Mutating a nanobody against a chemotaxis protein methyltransferase

The target, a chemotaxis protein methyltransferase from Pseudomonadota: MHDALTDRDFAGFQRLVKSVAGIHLAPAKKALVCGRLAKRLRQLQLDGYAAYLSLLQSGTNQSEVQVALDLLTTNETHFFREPRHFSFLRDFAQVRGRQSGAGFRVWSAACSSGEEPYSIAIVLAEVLGDRVWEVLASDISTRVLEQARLARYPMARAQTIPEAVLRRFCLRGVGSQEGSFCVLPDLQARVSFRQINLNVPLPSLGQFDVIFLRNVMIYFDASTKRQVVGRLLGALRPGGYLLVGHSETLNGIADELRVLSPSIYQKP

The starting binder, a 115-residue nanobody: QVQLQESGGGLVQAGGSLRLSCAASGSISSKYILTWYRQAPGKQREWVATMGLDGDLNYASSVEGRFTLSRDNAKNTVYLQMNSLKPEDTAVYYCNLMVGSGSYWGQGTQVTVSS

In silico complex, binder last:
């Protein structure tokens, strides 16, 4: 049909994603990029990756740049990924979030298709109930945000959700929705979704008790990590926590934070 | 105690507009979450839109771009402007208010969109 993705064109896509989102596409991702873009080339009736790259670089089609970012940056996740973080959140919300006041706020700063922010909302609903709490969920990919807003998942995604949690916080699909489940409307109401590029100054978001920045920093170089974390710390309440993925660290990035345990950092 | 009153429902032709109001009586703080839900006959309740603590606005995908939340703090009222209405938007619309003292519901207002 058309030529394979060349190293030159892959480098062009690497530069595009880095310049817009600050994300480094690893060389090992070349085959994935090739496969994901090939479908889009057919949809647009383009004869190659160089033609698509030229379209993206023209500066005249920002909506297609967003489509390319969505295709190049989406990774799979699951509900209750890294369960220690949710045990921590439960304990912290029991202490901090049951006190009267301005409400308990959590930010899922790379929320993907929504499994993380809905896992957070389930924990907060269990601990805080009808008290004032909310979750902000953000990602740079508009496609995953659209999926996350639907709050509907195939039943295979329920495997990491305890059965009691499914019964209490989810609805099984019927009819045309059979084989799926969705998150209850009352939880959906507590989670807001916004497109946010962490590699630029943040919009006005207010202050948070906990920020999840998990499994995204592996794509940033050290300078980008410092800038992103520095911006997030501006939105973190004193005594609040920043959580990163299990294989991530803030050593040399934000040494002013108190390390509670691996991957869990407190703002003094 | 807080009481909520929805208003502004009615019958409208497809493509038309309505503005719903959710007015709170009683003493409430400036920090609250207000949510619109809807329920059509024979269907489960559906989330529509939420105004969060710092004024963050969030919409269900089925209404995004057509519905807009706004508020008038002097009147303790939140509005849902509904444009480009479709027959599928026909439902009873409810508002829910969460403040530090509890969660409160209105009695609902009927919206009917004729084809």

Residues are numbered sequentially along each chain, not by an antibody scheme. All structures, contacts and outcomes here are computed predictions, and none is a laboratory measurement.

The site spans the target's helical stretch from P185 to R190, strand residues R105, E134, V191 and S192, and nearby loops. At the start, the binder's framework covers the helix: Y37 and W47 rest on target P185 and A189, while Y37 and R45 make polar contacts with target D186. In CDR2, T50, L53 and N58 form hydrogen bonds along the site, and D54 and D56 pair with target arginines. I33 in CDR1 touches target V132, and CDR3 reaches target R190 and D130. Each step mutates the binder and is compared with the working design, the best so far.

Step 1, L53N, ranks far worse. The CDR2 leucine lies against target R105, V132 and E134, and its backbone hydrogen-bonds to E134. With asparagine there is no reliable pose to inspect. A shorter, polar side chain probably cannot replace the nonpolar contact with V132 and the carbon stems of the two charged residues.

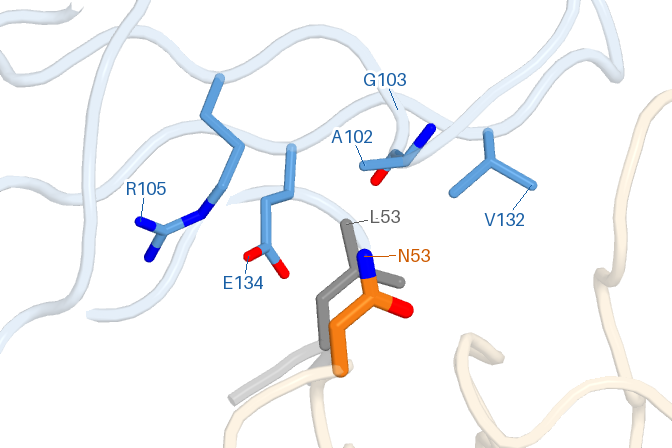
L53N overlaid on the earlier pose near target R105, V132 and E134, with the old side chain gray, the new one orange and target residues blue. Here and below, any dashes link polar atoms that lie close in one sampled model; the text follows the consensus of the predictions, so the two can differ.

Step 2, I33A+N58Q, is far inferior by the score, and the binder's placement becomes uncertain. Alanine removes most of the side chain that meets target V132. Glutamine lengthens a CDR2 residue that hydrogen-bonds to the backbone of target V191 and rests on S192. Either change could be responsible.

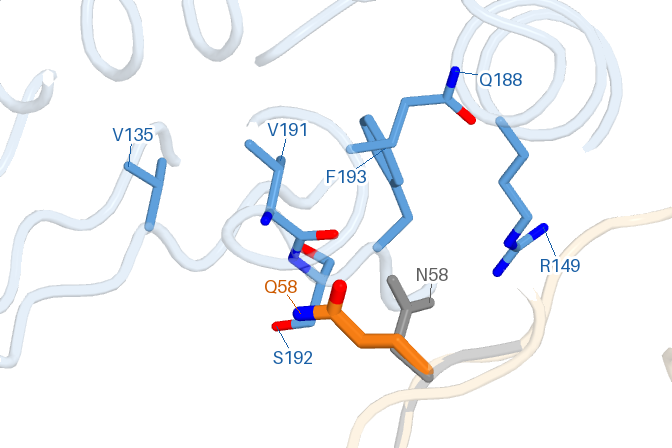
N58Q overlaid on the earlier pose, with target Q188, V191, S192 and F193.

Step 3, T35W+L53W, is predicted to destabilize the complex severely. T35 in CDR1 only grazes target A189, whereas L53 is already in close contact. Two large indole rings may be more than the interface can hold, but no dependable pose emerges to confirm crowding.

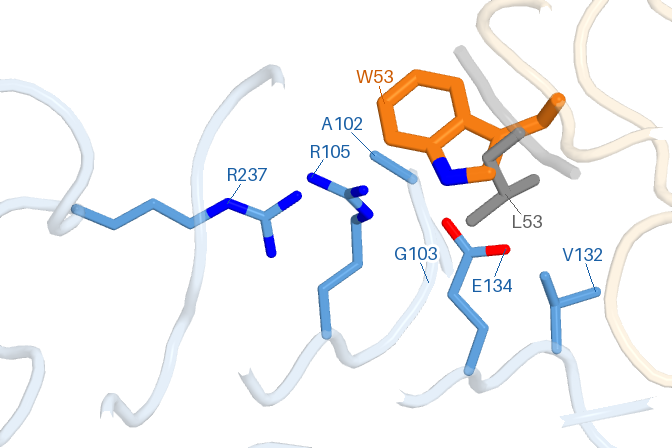
L53W superimposed on the earlier pose beside target R105, V132 and E134.

Step 4, L57T+G100E, ranks better and becomes the working design. Position 57 in CDR2 has no lasting target contact as either residue. In CDR3, the glycine barely reaches target V132, while the glutamate extends to the target's loop at G101. That added reach is a plausible explanation, although an indirect effect of T57 cannot be excluded.

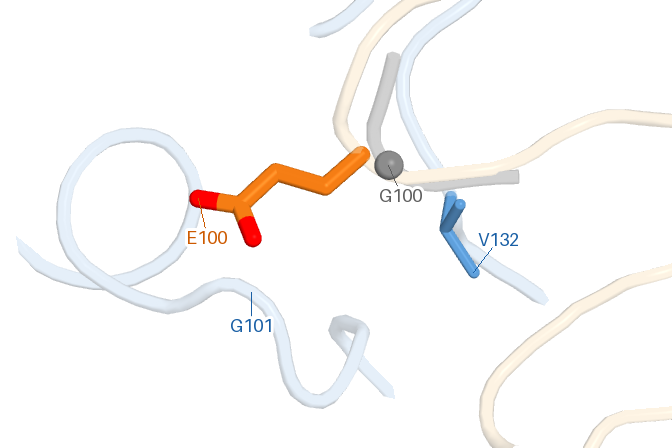
G100E with target G101 and V132.

Step 5, T50A, is predicted to impair binding greatly. The CDR2 threonine hydrogen-bonds to the backbone of target A189, and without it no convincing pose is found. Alanine lacks both the hydroxyl and one methyl group, so the result suggests that this small, polar contact helps locate the binder on the helix.

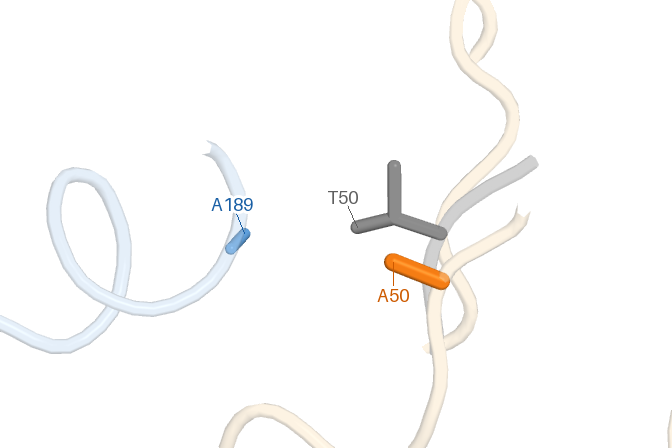
T50A beside target A189.

Step 6, D54V, is far superior by the score and is carried forward. The CDR2 aspartate forms a salt bridge with target R105, and valine instead lies against that arginine. An exposed salt bridge can be worth little once the cost of shedding water is paid, and arginine has a carbon stem that accepts nonpolar neighbors. Removing a negative charge in the vicinity of target E134 may also help.

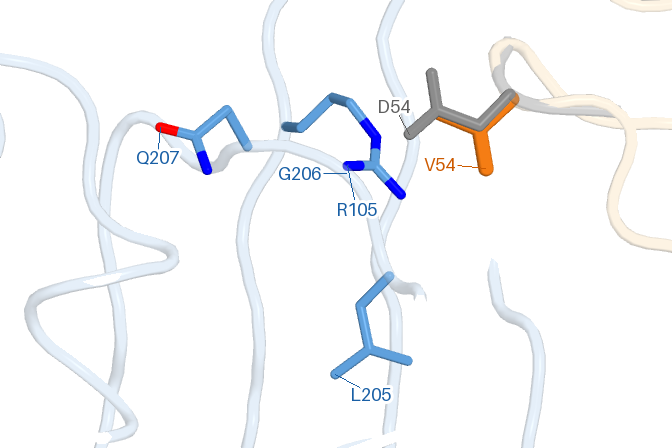
D54V with target R105, L205, G206 and Q207.

Step 7, I33R+D56L, ranks worse. R33 keeps the contact with target V132 and adds a salt bridge to E134 and a hydrogen bond to the A189 backbone, but it also brings positive charge close to target R190. Binder D56 by now sits near the like-charged target E134; leucine removes that pairing but only skims R105, R194 and their neighbors. Repulsion, the burial of an arginine or a poorly seated leucine could each outweigh the new bonds.

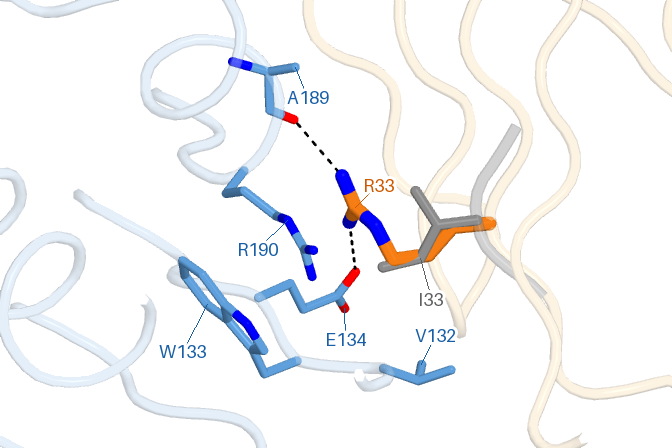
I33R among target V132, E134, A189 and R190.

Step 8, I33S+E100R, is predicted to destabilize the complex markedly, leaving no trustworthy pose. Serine gives up the nonpolar bulk that meets target V132. Arginine reverses the charge of a residue that, in the working design, rests on target S100 and hydrogen-bonds to the G101 backbone. The two effects cannot be separated.

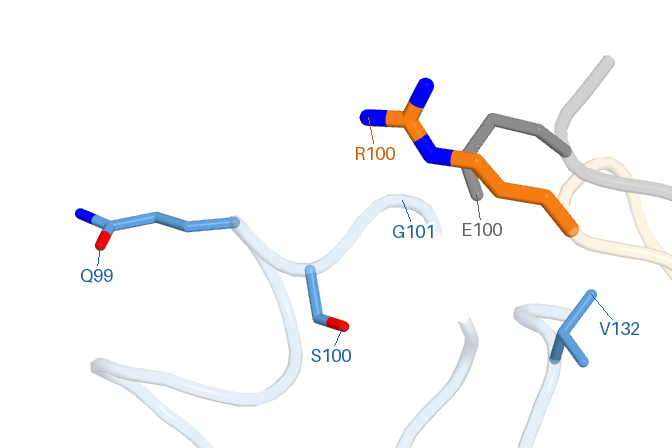
E100R near target Q99, S100, G101 and V132.

Step 9, V99D, leaves the score essentially unchanged and is not kept. Valine and aspartate both just brush target V132. This CDR3 side chain seems peripheral enough to tolerate a charge without gaining anything from it.

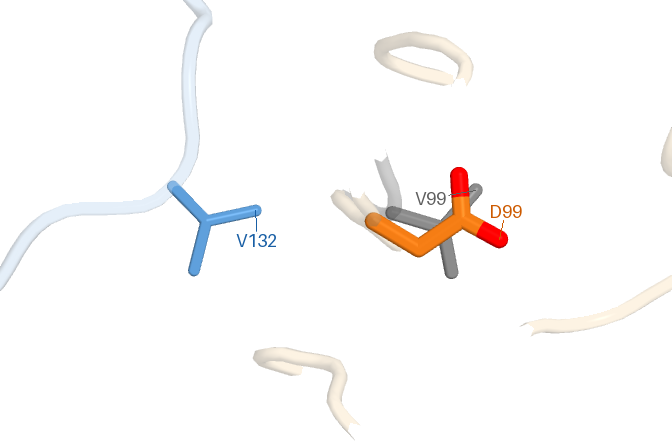
V99D beside target V132.

Step 10, L53N+E100D, is far inferior by the score. N53 retains the backbone hydrogen bond to target E134 but loses the leucine's packing against R105, V132 and E134. D100, one carbon shorter than glutamate, loses its hold on target S100 and G101 and makes only glancing contacts. Binder T50 gains some contact with target A189, which does not compensate. Together with step 1, this suggests that the backbone bond at 53 is not enough.

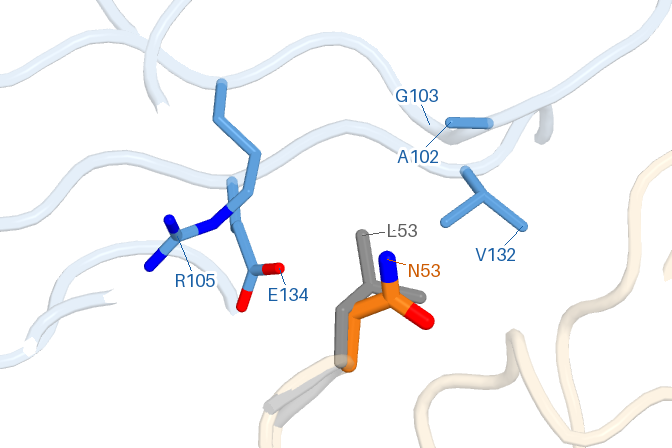
L53N with target G103, R105, V132 and E134.

Step 11, L53F+D56N, ranks far worse. Phenylalanine touches the same three target residues as leucine, but the backbone hydrogen bond to E134 disappears. N56 removes the like-charge pairing and only grazes target E134 and S192. Framework Y37 and Q44 pick up contacts with target D186 and L171. The ring may displace CDR2 from its preferred position, though N56 could share the blame.

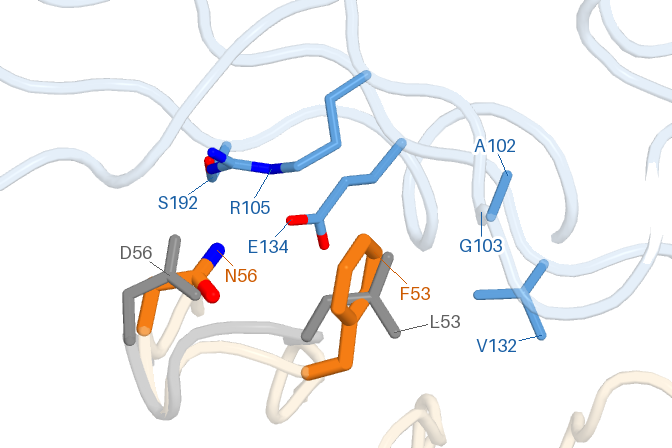
L53F and D56N with target R105, V132, E134 and S192.

Step 12, T50M+L53T, is predicted to impair binding sharply. M50 reaches target R190 but forfeits the hydrogen bond to the A189 backbone. T53 keeps the backbone bond to target E134 and adds another hydrogen bond to it, yet no longer covers R105 or V132. Each mutation gives up a contact that earlier single changes suggest is important.

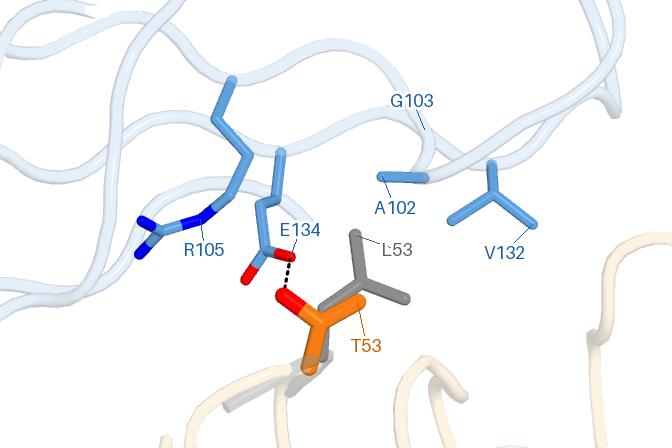
L53T beside target R105, V132 and E134.

Step 13, M98I+S103N, is predicted to improve binding, and both mutations join the working design. In CDR3, M98 lies against target R190, whereas I98 turns to V132, a natural partner for a branched nonpolar side chain. Binder S103 no longer has a steady contact at this stage, and N103 both touches and hydrogen-bonds to target D130. Both changes look useful, but neither is tested alone.

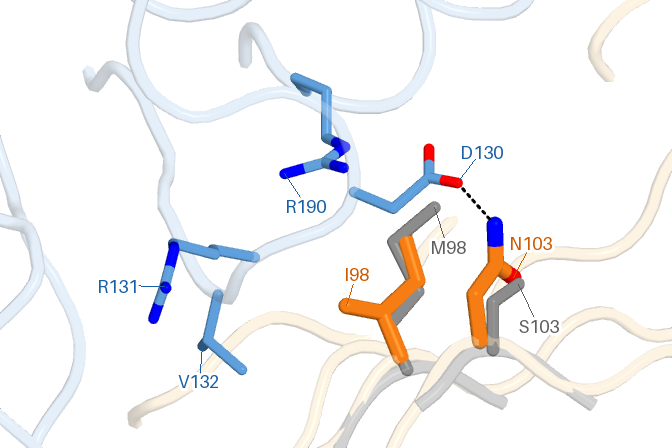
M98I and S103N with target D130, R131, V132 and R190.

Step 14, L53P, is predicted to destabilize the complex substantially. Proline still touches target V132 and E134 but loses R105 and the backbone hydrogen bond, consistent with its lack of an amide hydrogen. It also constrains the loop. Contacts appear elsewhere, with binder I33 on target R190, binder V54 on target R105 and a salt bridge from binder E64 to target R149, but they do not offset the change.

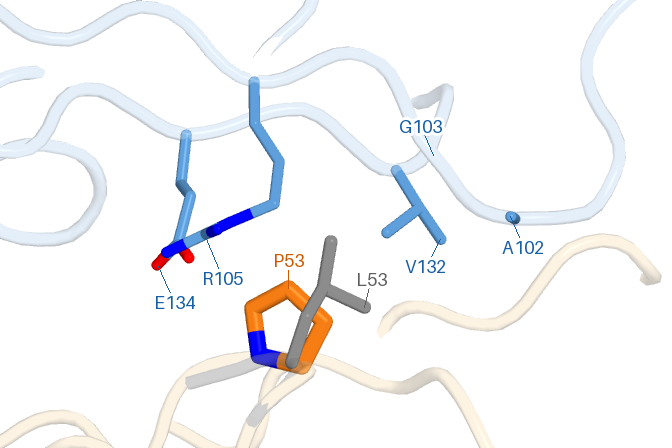
L53P with target R105, V132 and E134.

Step 15, I33M+V54F, is inferior by the score. M33 leaves target V132 for E134 and R190. V54 only lightly touches its neighbors in the current working design, and F54 sits more fully against target R105 and G206. Losing the V132 contact may be the cost, or the ring may fit less well than its contacts imply.

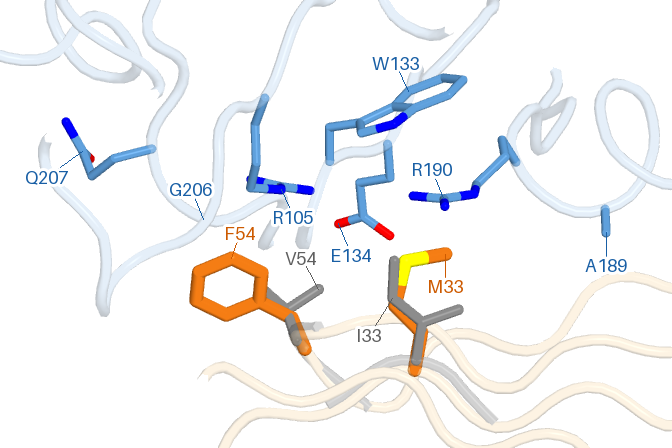
I33M and V54F with target R105, E134, R190 and G206.

Step 16, I98P+E100S, ranks worse. P98 trades target V132 for R190, and the short serine at binder position 100 loses contact with target S100 and merely grazes V132. CDR3 thus gives up contacts at two places, and proline may also alter its shape.

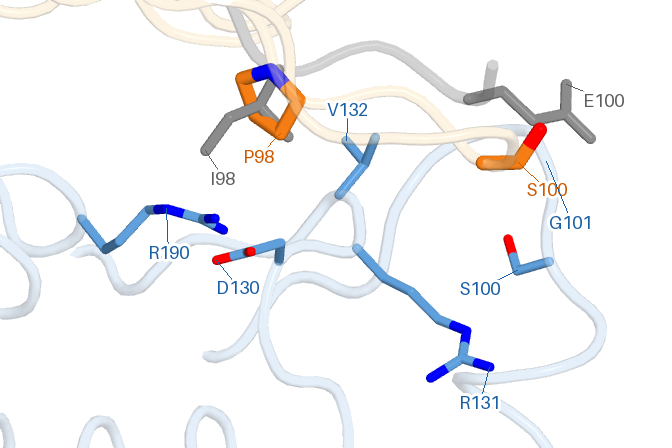
I98P and E100S near target S100, G101, V132 and R190.

Step 17, G52T, ranks about the same and is not adopted. The CDR2 glycine barely meets target E134, and threonine adds only a light touch on S192. Binder D56 exchanges its proximity to target E134 for a salt bridge with R194. That looks favorable, and the contacts do not explain why it brings no gain.

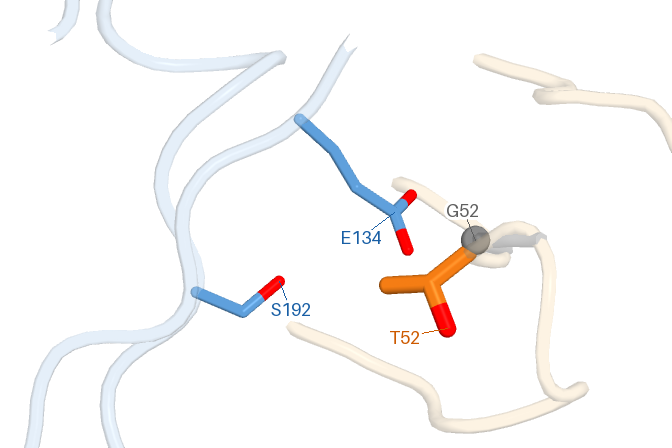
G52T beside target E134 and S192.

The best design is the one from step 13, which carries D54V+L57T+M98I+G100E+S103N. It ranks far better than the start, and its interface is predicted with confidence.

Its sequence: QVQLQESGGGLVQAGGSLRLSCAASGSISSKYILTWYRQAPGKQREWVATMGLVGDTNYASSVEGRFTLSRDNAKNTVYLQMNSLKPEDTAVYYCNLIVESGNYWGQGTQVTVSS

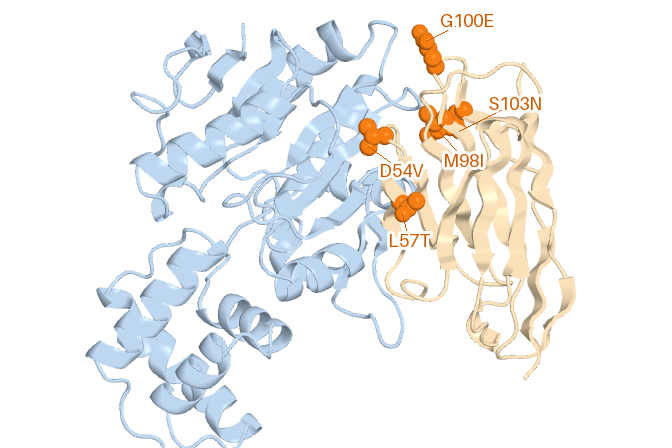
The final complex, with the target pale blue, the binder pale orange and side chains that differ from the start as orange spheres.

The predictions favor a binder that combines backbone hydrogen bonds with compact nonpolar side chains. The clearest preferences are leucine at 53, covering target R105, V132 and E134 while its backbone bonds to E134, and threonine at 50, bonding to the backbone of target A189. Every variant that changes either ranks far worse. At 54, valine is strongly preferred to aspartate, despite the lost salt bridge.

With less certainty, because the mutations come in pairs, the predictions favor isoleucines at 33 and 98 against target V132, glutamate at 100 to reach the target's S100 loop, and asparagine at 103 and 58 to bond with target D130 and the V191 backbone, respectively. Framework Y37, R45 and W47 hold the target's helix in both the starting and final designs, though they are never varied. Positions 52 and 99 tolerate the one substitution tried at each.

The changes to avoid, by these predictions, are polar, aromatic or proline residues at 53, loss of the hydroxyl at 50, and withdrawal of nonpolar contact from target V132. Added bulk or an extra salt bridge does not by itself make a design rank better at this site.